Binder designs for a bacterial TusA family sulfurtransferase

Target, a sulfurtransferase TusA family protein: MSAPDRPGVTRRLDTRGSYCPRPVIDTDKAMRELAAGEVLEVLADDIGVKLDLPAWCRAHRQRLLAVEEEGRLIRVLIMKVGDSP

Starting minibinder: SADLLNLSEREMRDIIRERENRIRYYEENRSARAVREYFARQFGFDDEETDHFIDIQKKVNRHIIEEFEERLRELQ

Co-folded model of the target and the binder:
């Protein structure tokens, strides 16, 4: 499944200019507010996000659709998975 | 990212150590007041929100450690 080309983004979080742990905190809050099937786009420029957000997805059984990098911009797409993994 | 799949053994061990240090920091705290004041000042969190997100941080870091420990075992 080609995640970056398919799902519409339901909510966009811009965490550029913030540091650990702010991007993970904001992602967790936003994901708790989404319904199953909805997609969060996280924008970041803290390199630690490339480790932190995939780990967050694993820890919370959410689906990581993409991690994209262009220059300093990091874009992460996460799909909300309902009560069933 | 392909870069996370091509880390050297040294790089993986450095990541593990860094994340262990972060977990230790949260577990030990120089002062619960200092940590709570940091989250209140930086993010507007009350104490309950601070406790919640410290737990999330510890969980995330444990999963990173487990991931790289598994990769290192596979290099045997």
């Amino acid at each position: 499944m080609s995640a970056p080309d398919r799902p519409g983004v339901t909510r966009r979080l811009d965490t550029r200019g913030s540091y650990c742990p702010r991007p993970v905190i904001d992602t967790d809050k936003a994901m708790r507010e989404l319904a199953a099937g909805e997609v969060l786009e996280v924008l970041a420029d803290d390199i630690g996000v490339k480790l932190d957000l995939p780990a967050w997805c694993r820890a919370h059984r959410q689906r990581l659709l993409a991690v994209e990098e262009e220059g300093r911009l990091i874009r992460v797409l996460i799909m909300k998975v309902g009560d069933s993994p | 990212s392909a870069d996370l799949l091509n880390l050297s053994e040294r790089e993986m061990r450095d990541i593990i150590r860094e994340r262990e240090n972060r977990i230790r920091y949260y577990e030990e705290n120089r002062s619960a007041r200092a940590v709570r004041e940091y989250f209140a000042r930086q993010f507007g969190f009350d104490d309950e929100e601070t406790d919640h997100f410290i737990d999330i941080q510890k969980k995330v870091n444990r999963h990173i450690i487990e991931e790289f420990e598994e990769r290192l075992r596979e290099l045997q």

All structures and binding effects described here are computed; none come from measurements.

1. Q: Does the F45Y/H52W/I64W variant retain less predicted affinity than the starting design? A: Yes, far less. In the starting binder, loop residue Phe45 lies against target Ile25 and Lys29. On helix 3, His52 hydrogen-bonds to target Arg32, and Ile64 touches target Leu51 and Ala55. The variant has no reliable placement on the target. All three swaps add bulk, so crowding is plausible, but none can be singled out.

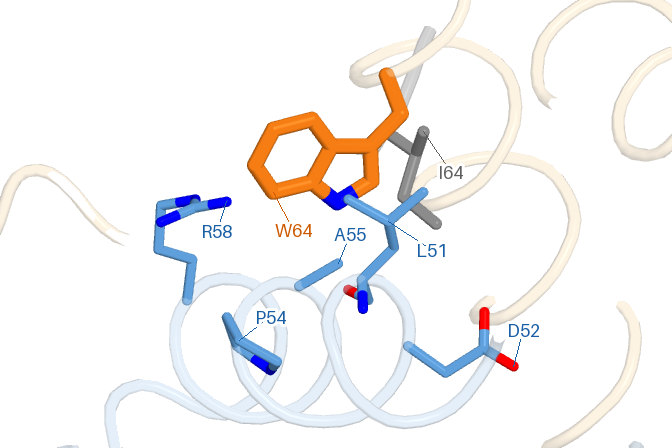
I64W near target Leu51, Ala55 and Arg58, with the old side chain gray, the new one orange and target residues blue. These views use one predicted model apiece and draw its polar contacts as dashes; the description keeps to bonds found in a majority of the models.

2. Q: Is predicted binding preserved, improved or reduced following R19M/I64T? A: Greatly reduced. Binder Arg19, on helix 1, forms a salt bridge with target Asp52, which neutral methionine cannot do. Threonine meanwhile brings a hydroxyl to a nonpolar contact with target Leu51. Either could explain why the model finds no convincing complex.

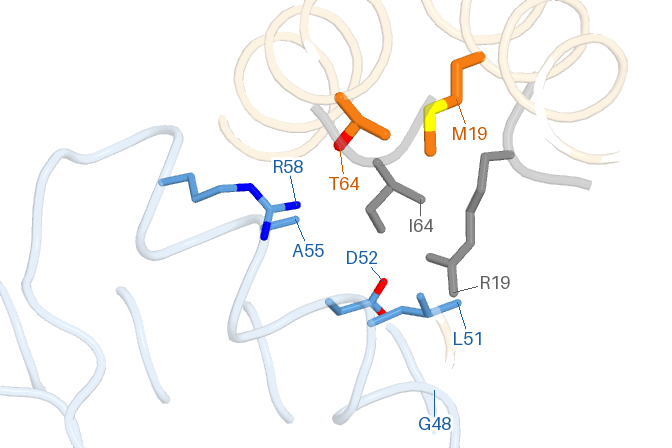
I64T and R19M near target Leu51, Asp52 and Ala55.

3. Q: Predicted gain, loss or no change from F43W/E49R? A: A large loss. Binder Phe43, on helix 2, rests on target Pro21, Arg22 and Ile25, while Glu49 on helix 3 only grazes target Lys29. The variant's position is uncertain. Tryptophan may be too large for that patch, or the new arginine may repel the lysine.

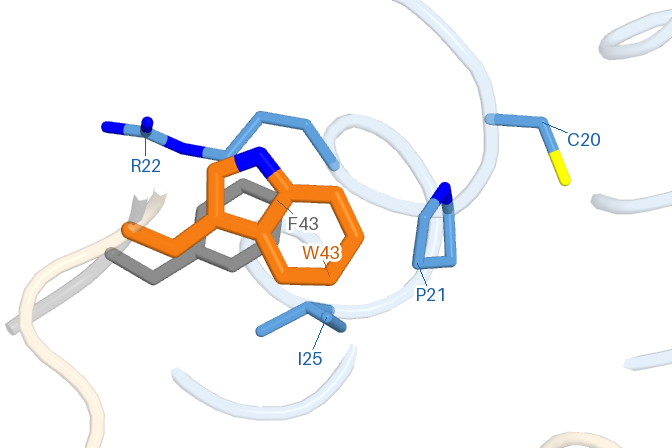
F43W laid onto the earlier design's pose, near target Pro21, Arg22 and Ile25.

4. Q: How is predicted binding affected by I64Y? A: Very negatively. This swap alone leaves the binder without a dependable docking position. The spot against target Leu51 and Ala55 probably suits a compact aliphatic side chain better than a large ring.

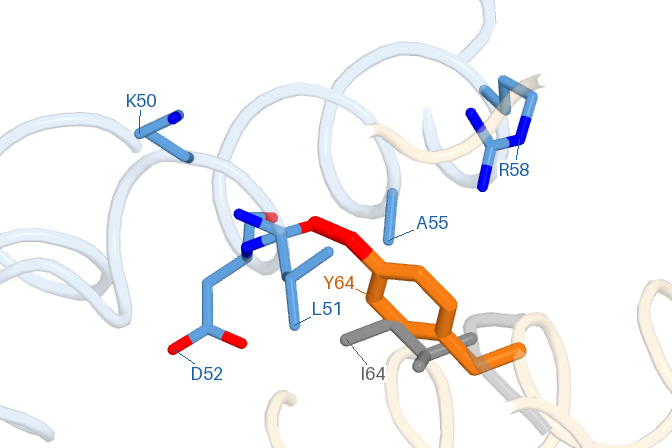
I64Y near target Leu51, Asp52 and Ala55.

5. Q: Does the R19S/H52W/I56H variant keep less predicted affinity than the best design so far? A: Yes, much less. Serine cannot replace the salt bridge to target Asp52, tryptophan enlarges the side chain facing target Arg32, and histidine puts a polar ring where binder Ile56, on helix 3, meets target Asp28. Without a trustworthy modelled complex, their effects cannot be separated.

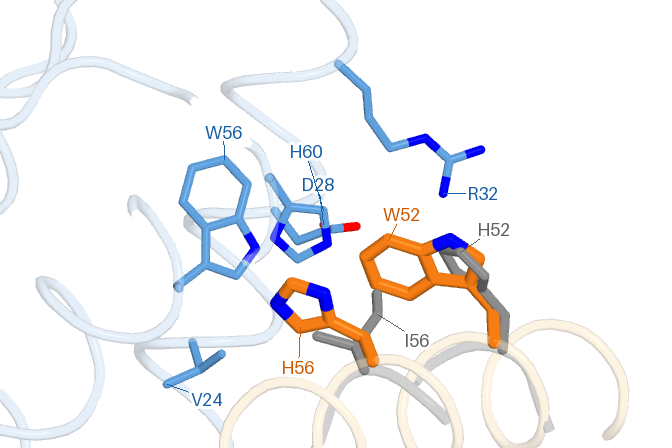
I56H and H52W laid onto the earlier design's pose, near target Asp28, Arg32 and Trp56.

6. Q: Is modelled binding preserved, improved or reduced after R19F/Y38I? A: Sharply reduced, with no clear binding arrangement. Binder Tyr38, on helix 2, has no lasting target contact, so suspicion falls on losing the charge that pairs with target Asp52. An effect of Y38I on the binder's fold remains possible.

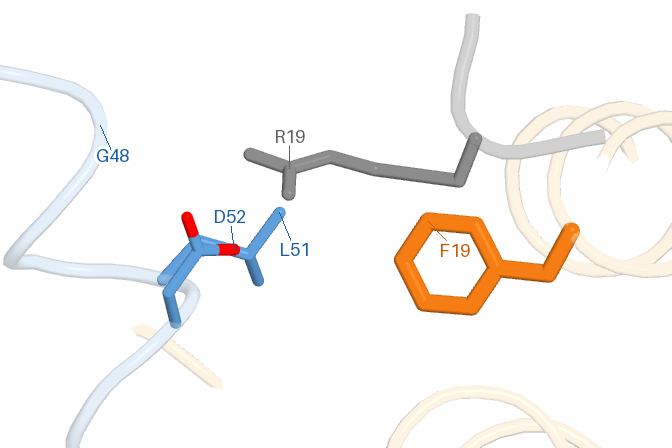
R19F near target Gly48, Leu51 and Asp52.

7. Q: Gain, loss or no change in predicted binding from I15Y/F39M/H63L? A: A loss. On binder helix 1, Tyr15 gains a contact with target Leu51. On helix 3, Leu63 reaches target Ala55 and Arg58 as well as Ala59, which histidine already touches, and Val60 picks up Ala55. Met39, on helix 2, gives up only a faint contact with target Pro21. These mostly added contacts do not explain the decline.

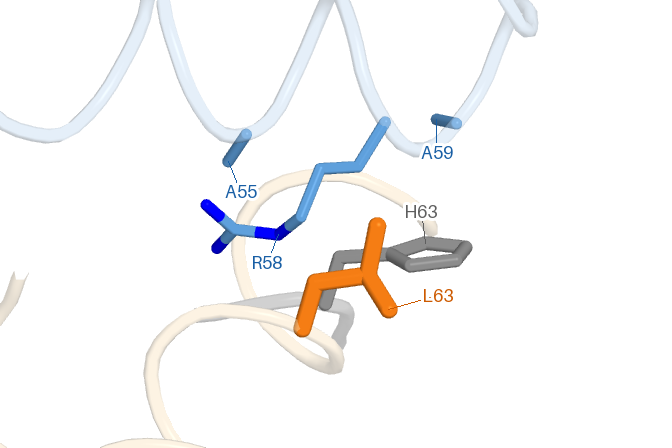
H63L near target Ala55, Arg58 and Ala59.

8. Q: How does I56V affect predicted binding? A: Positively, and this becomes the best design so far. Binder Ile56 presses on target Asp28, whereas valine, one carbon smaller, lightly brushes target Val24, Asp28, Trp56 and His60. The trimmed side chain may let helix 3 settle more comfortably.

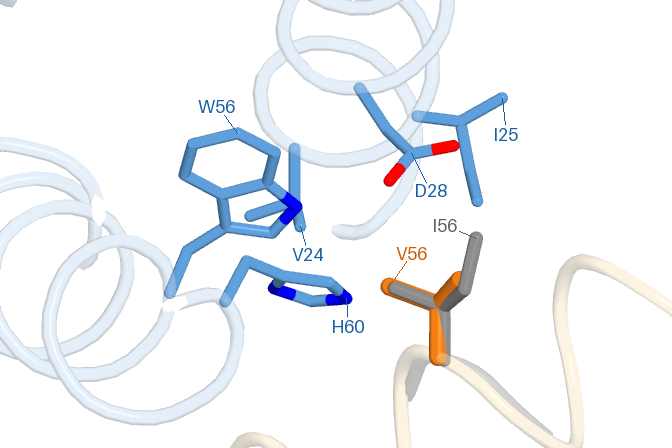
I56V near target Val24, Asp28, Trp56 and His60.

9. Q: Does the A2P/D3N/F53M variant retain less predicted affinity than the best design so far? A: No, it holds more, and all three swaps carry forward. Binder positions 2 and 3, in the opening loop, make no steady target contact before or after. On helix 3, Phe53 touches target Pro21 and Ile25, while Met53 touches Ile25 and Asp28. Flexible methionine may fit this surface better, though the loop swaps could also contribute.

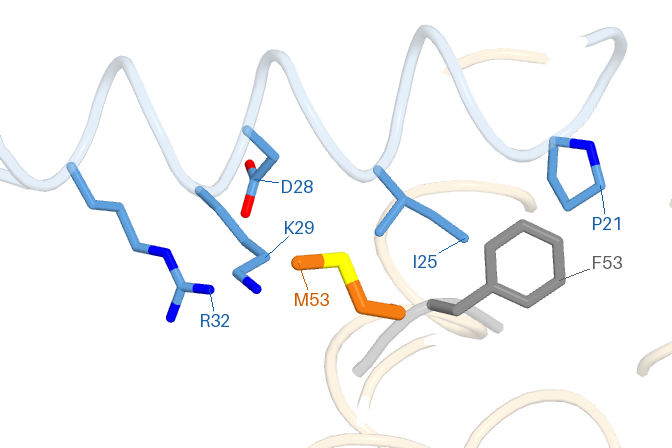
F53M near target Pro21, Ile25 and Asp28.

10. Q: Is predicted binding preserved, improved or reduced following Y26L/Q57E/I64V? A: Roughly preserved, so the swaps are not kept. Binder position 26, on helix 1, stays out of contact. On helix 3, Gln57 skims target Pro21, Val24 and Ile25, while Glu57 settles on Pro21 alone. Val64 keeps target Leu51 but loses Ala55. Elsewhere, binder Met53 gains target Lys29 and binder Ile15 loses a contact with Leu51. These small shifts may cancel.

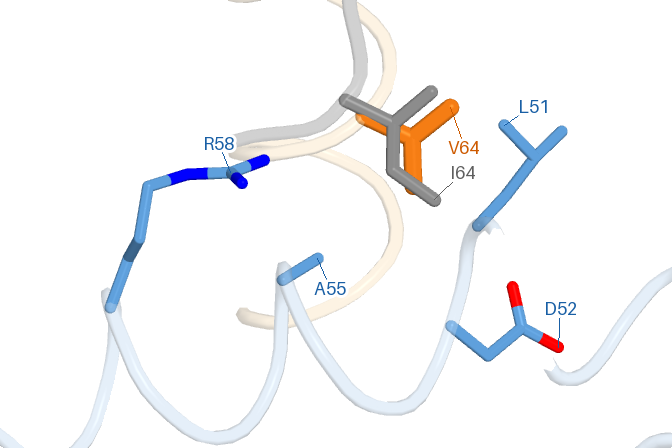
I64V near target Leu51 and Ala55.

11. Q: Predicted gain, loss or no change from F39N/V60E? A: A heavy loss, with no credible docking. Binder Val60 sits against target Asp52 and Trp56, so glutamate would probably bury a negative charge beside another. Asparagine also removes the ring of binder Phe39, which lightly touches target Ile25 and may support the binder's own core.

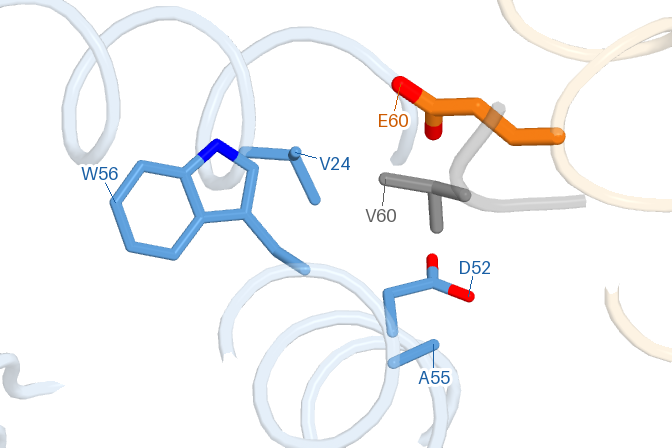
V60E near target Asp52 and Trp56.

12. Q: How is modelled binding affected by F43Y/M53K? A: Negatively. Binder Tyr43 keeps phenylalanine's contact with target Arg22 but loses Ile25. Lys53 still touches Ile25 and forms a salt bridge with target Asp28. That new pair apparently does not make up for more polar surroundings at Ile25, though neither swap is tested alone.

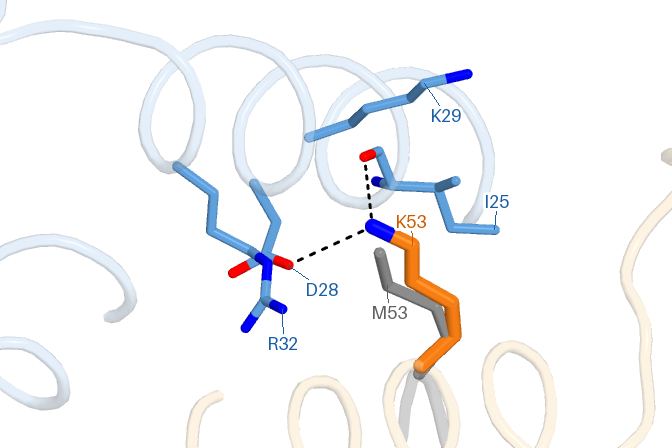
M53K near target Ile25, Asp28 and Lys29.

13. Q: Does the L5N/R19L variant hold less predicted affinity than the best design so far? A: Yes, far less. Binder Leu5, in the opening loop, lies against target Lys50 and Leu51, and Arg19 pairs with target Asp52. Neither replacement keeps a steady contact, and binder Ile15 also loses Leu51. This edge of the interface seems to rely on nonpolar cover and charge pairing.

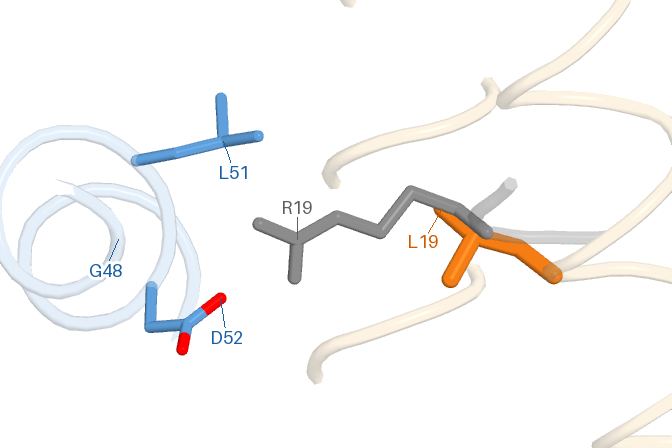
R19L near target Gly48, Leu51 and Asp52.

14. Q: Is predicted binding preserved, improved or reduced with R19Q/F45W? A: Strongly reduced. Binder Gln19 is polar but uncharged, and merely grazes target Leu51 in place of the Asp52 salt bridge. Trp45 keeps target Ile25 but loses Lys29, and binder Ile15 again leaves Leu51. The missing bridge is a likely cause, although the larger ring may add to it.

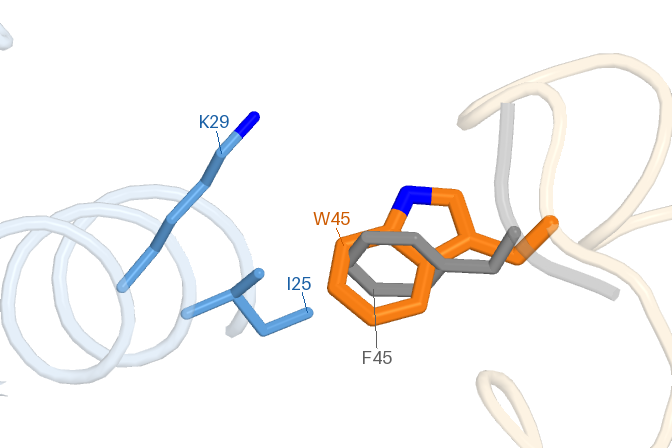
F45W near target Ile25 and Lys29.

15. Q: Gain, loss or no change in modelled binding from F39E/F43Q/I64F? A: A large loss. Binder Glu39 and Gln43 both lose the contact with target Ile25. Gln43 instead touches target Tyr19 and Pro21 and hydrogen-bonds to the backbone of Cys20 and Arg22. Binder Gly44 gains a backbone hydrogen bond to Arg22, and Phe45 gains Pro21 and Arg22. Phe64 still meets target Leu51 and Ala55, but binder Val60 loses Asp52 and Phe68 loses Leu51. The binder appears to shift, trading nonpolar packing for hydrogen bonds that do not compensate.

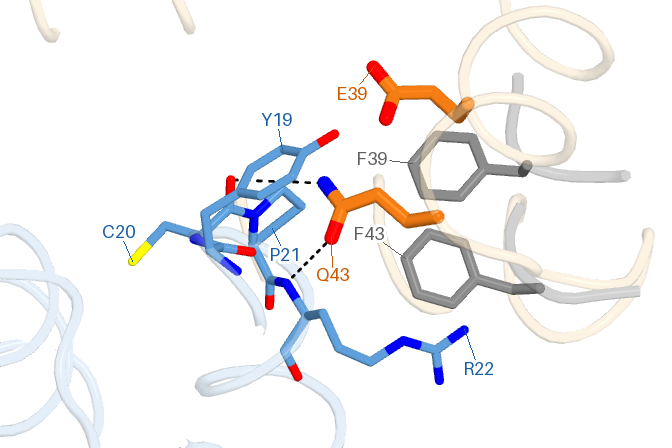
F43Q and F39E near target Tyr19, Cys20, Pro21 and Arg22, with the old binder laid onto the new pose.

16. Q: How is predicted binding affected by Q57L/I64V? A: Positively, and both swaps are kept. Where binder Gln57 only skims target Pro21, Val24 and Ile25, leucine nestles against all three, matching a nonpolar patch with a nonpolar side chain. Val64 keeps target Leu51 without Ala55, and binder Glu67 loses a salt bridge to target Arg58. Since I64V also appears in design 10 with no net gain, Leu57 is the likelier contributor, though neither swap is isolated.

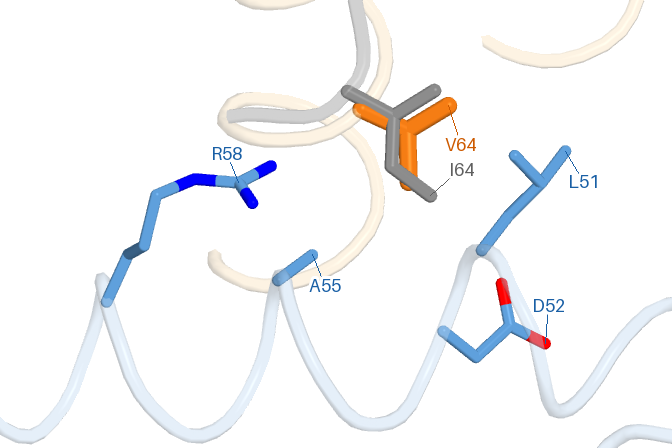
I64V near target Leu51, Ala55 and Arg58.

Design 16 is the best overall. It carries A2P/D3N/F53M/I56V/Q57L/I64V, has a confidently modelled interface and is predicted to bind far better than the starting design.

Final sequence: SPNLLNLSEREMRDIIRERENRIRYYEENRSARAVREYFARQFGFDDEETDHMIDVLKKVNRHVIEEFEERLRELQ

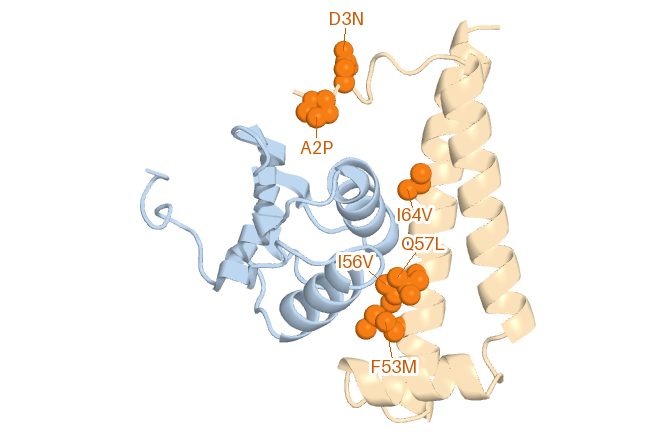
The final complex, with the target pale blue, the binder pale orange and side chains that differ from the start as orange spheres.

The predictions favor a binder that covers two nonpolar patches on this target. Around target Pro21, Val24 and Ile25, they favor phenylalanine at binder positions 39, 43 and 45, methionine at 53 and leucine at 57. Around target Leu51, they favor the nonpolar binder residues Leu4, Ile15 and Phe68, with valine or isoleucine at 64. Between the patches, small valines suit binder positions 56 and 60, facing target Asp28, Asp52 and Trp56.

Among polar contacts, the predictions favor keeping binder Arg19 paired with target Asp52: every design that replaces it fares far worse, though always alongside other swaps. Binder His52 also remains, hydrogen-bonded to target Asp28 in the final model. The predictions disfavor aromatic rings at binder position 64, most directly tyrosine. With less certainty, they also disfavor tryptophan at 43, 45 or 52, a negative charge at 60, and trading packing on target Ile25 for new hydrogen bonds or salt bridges.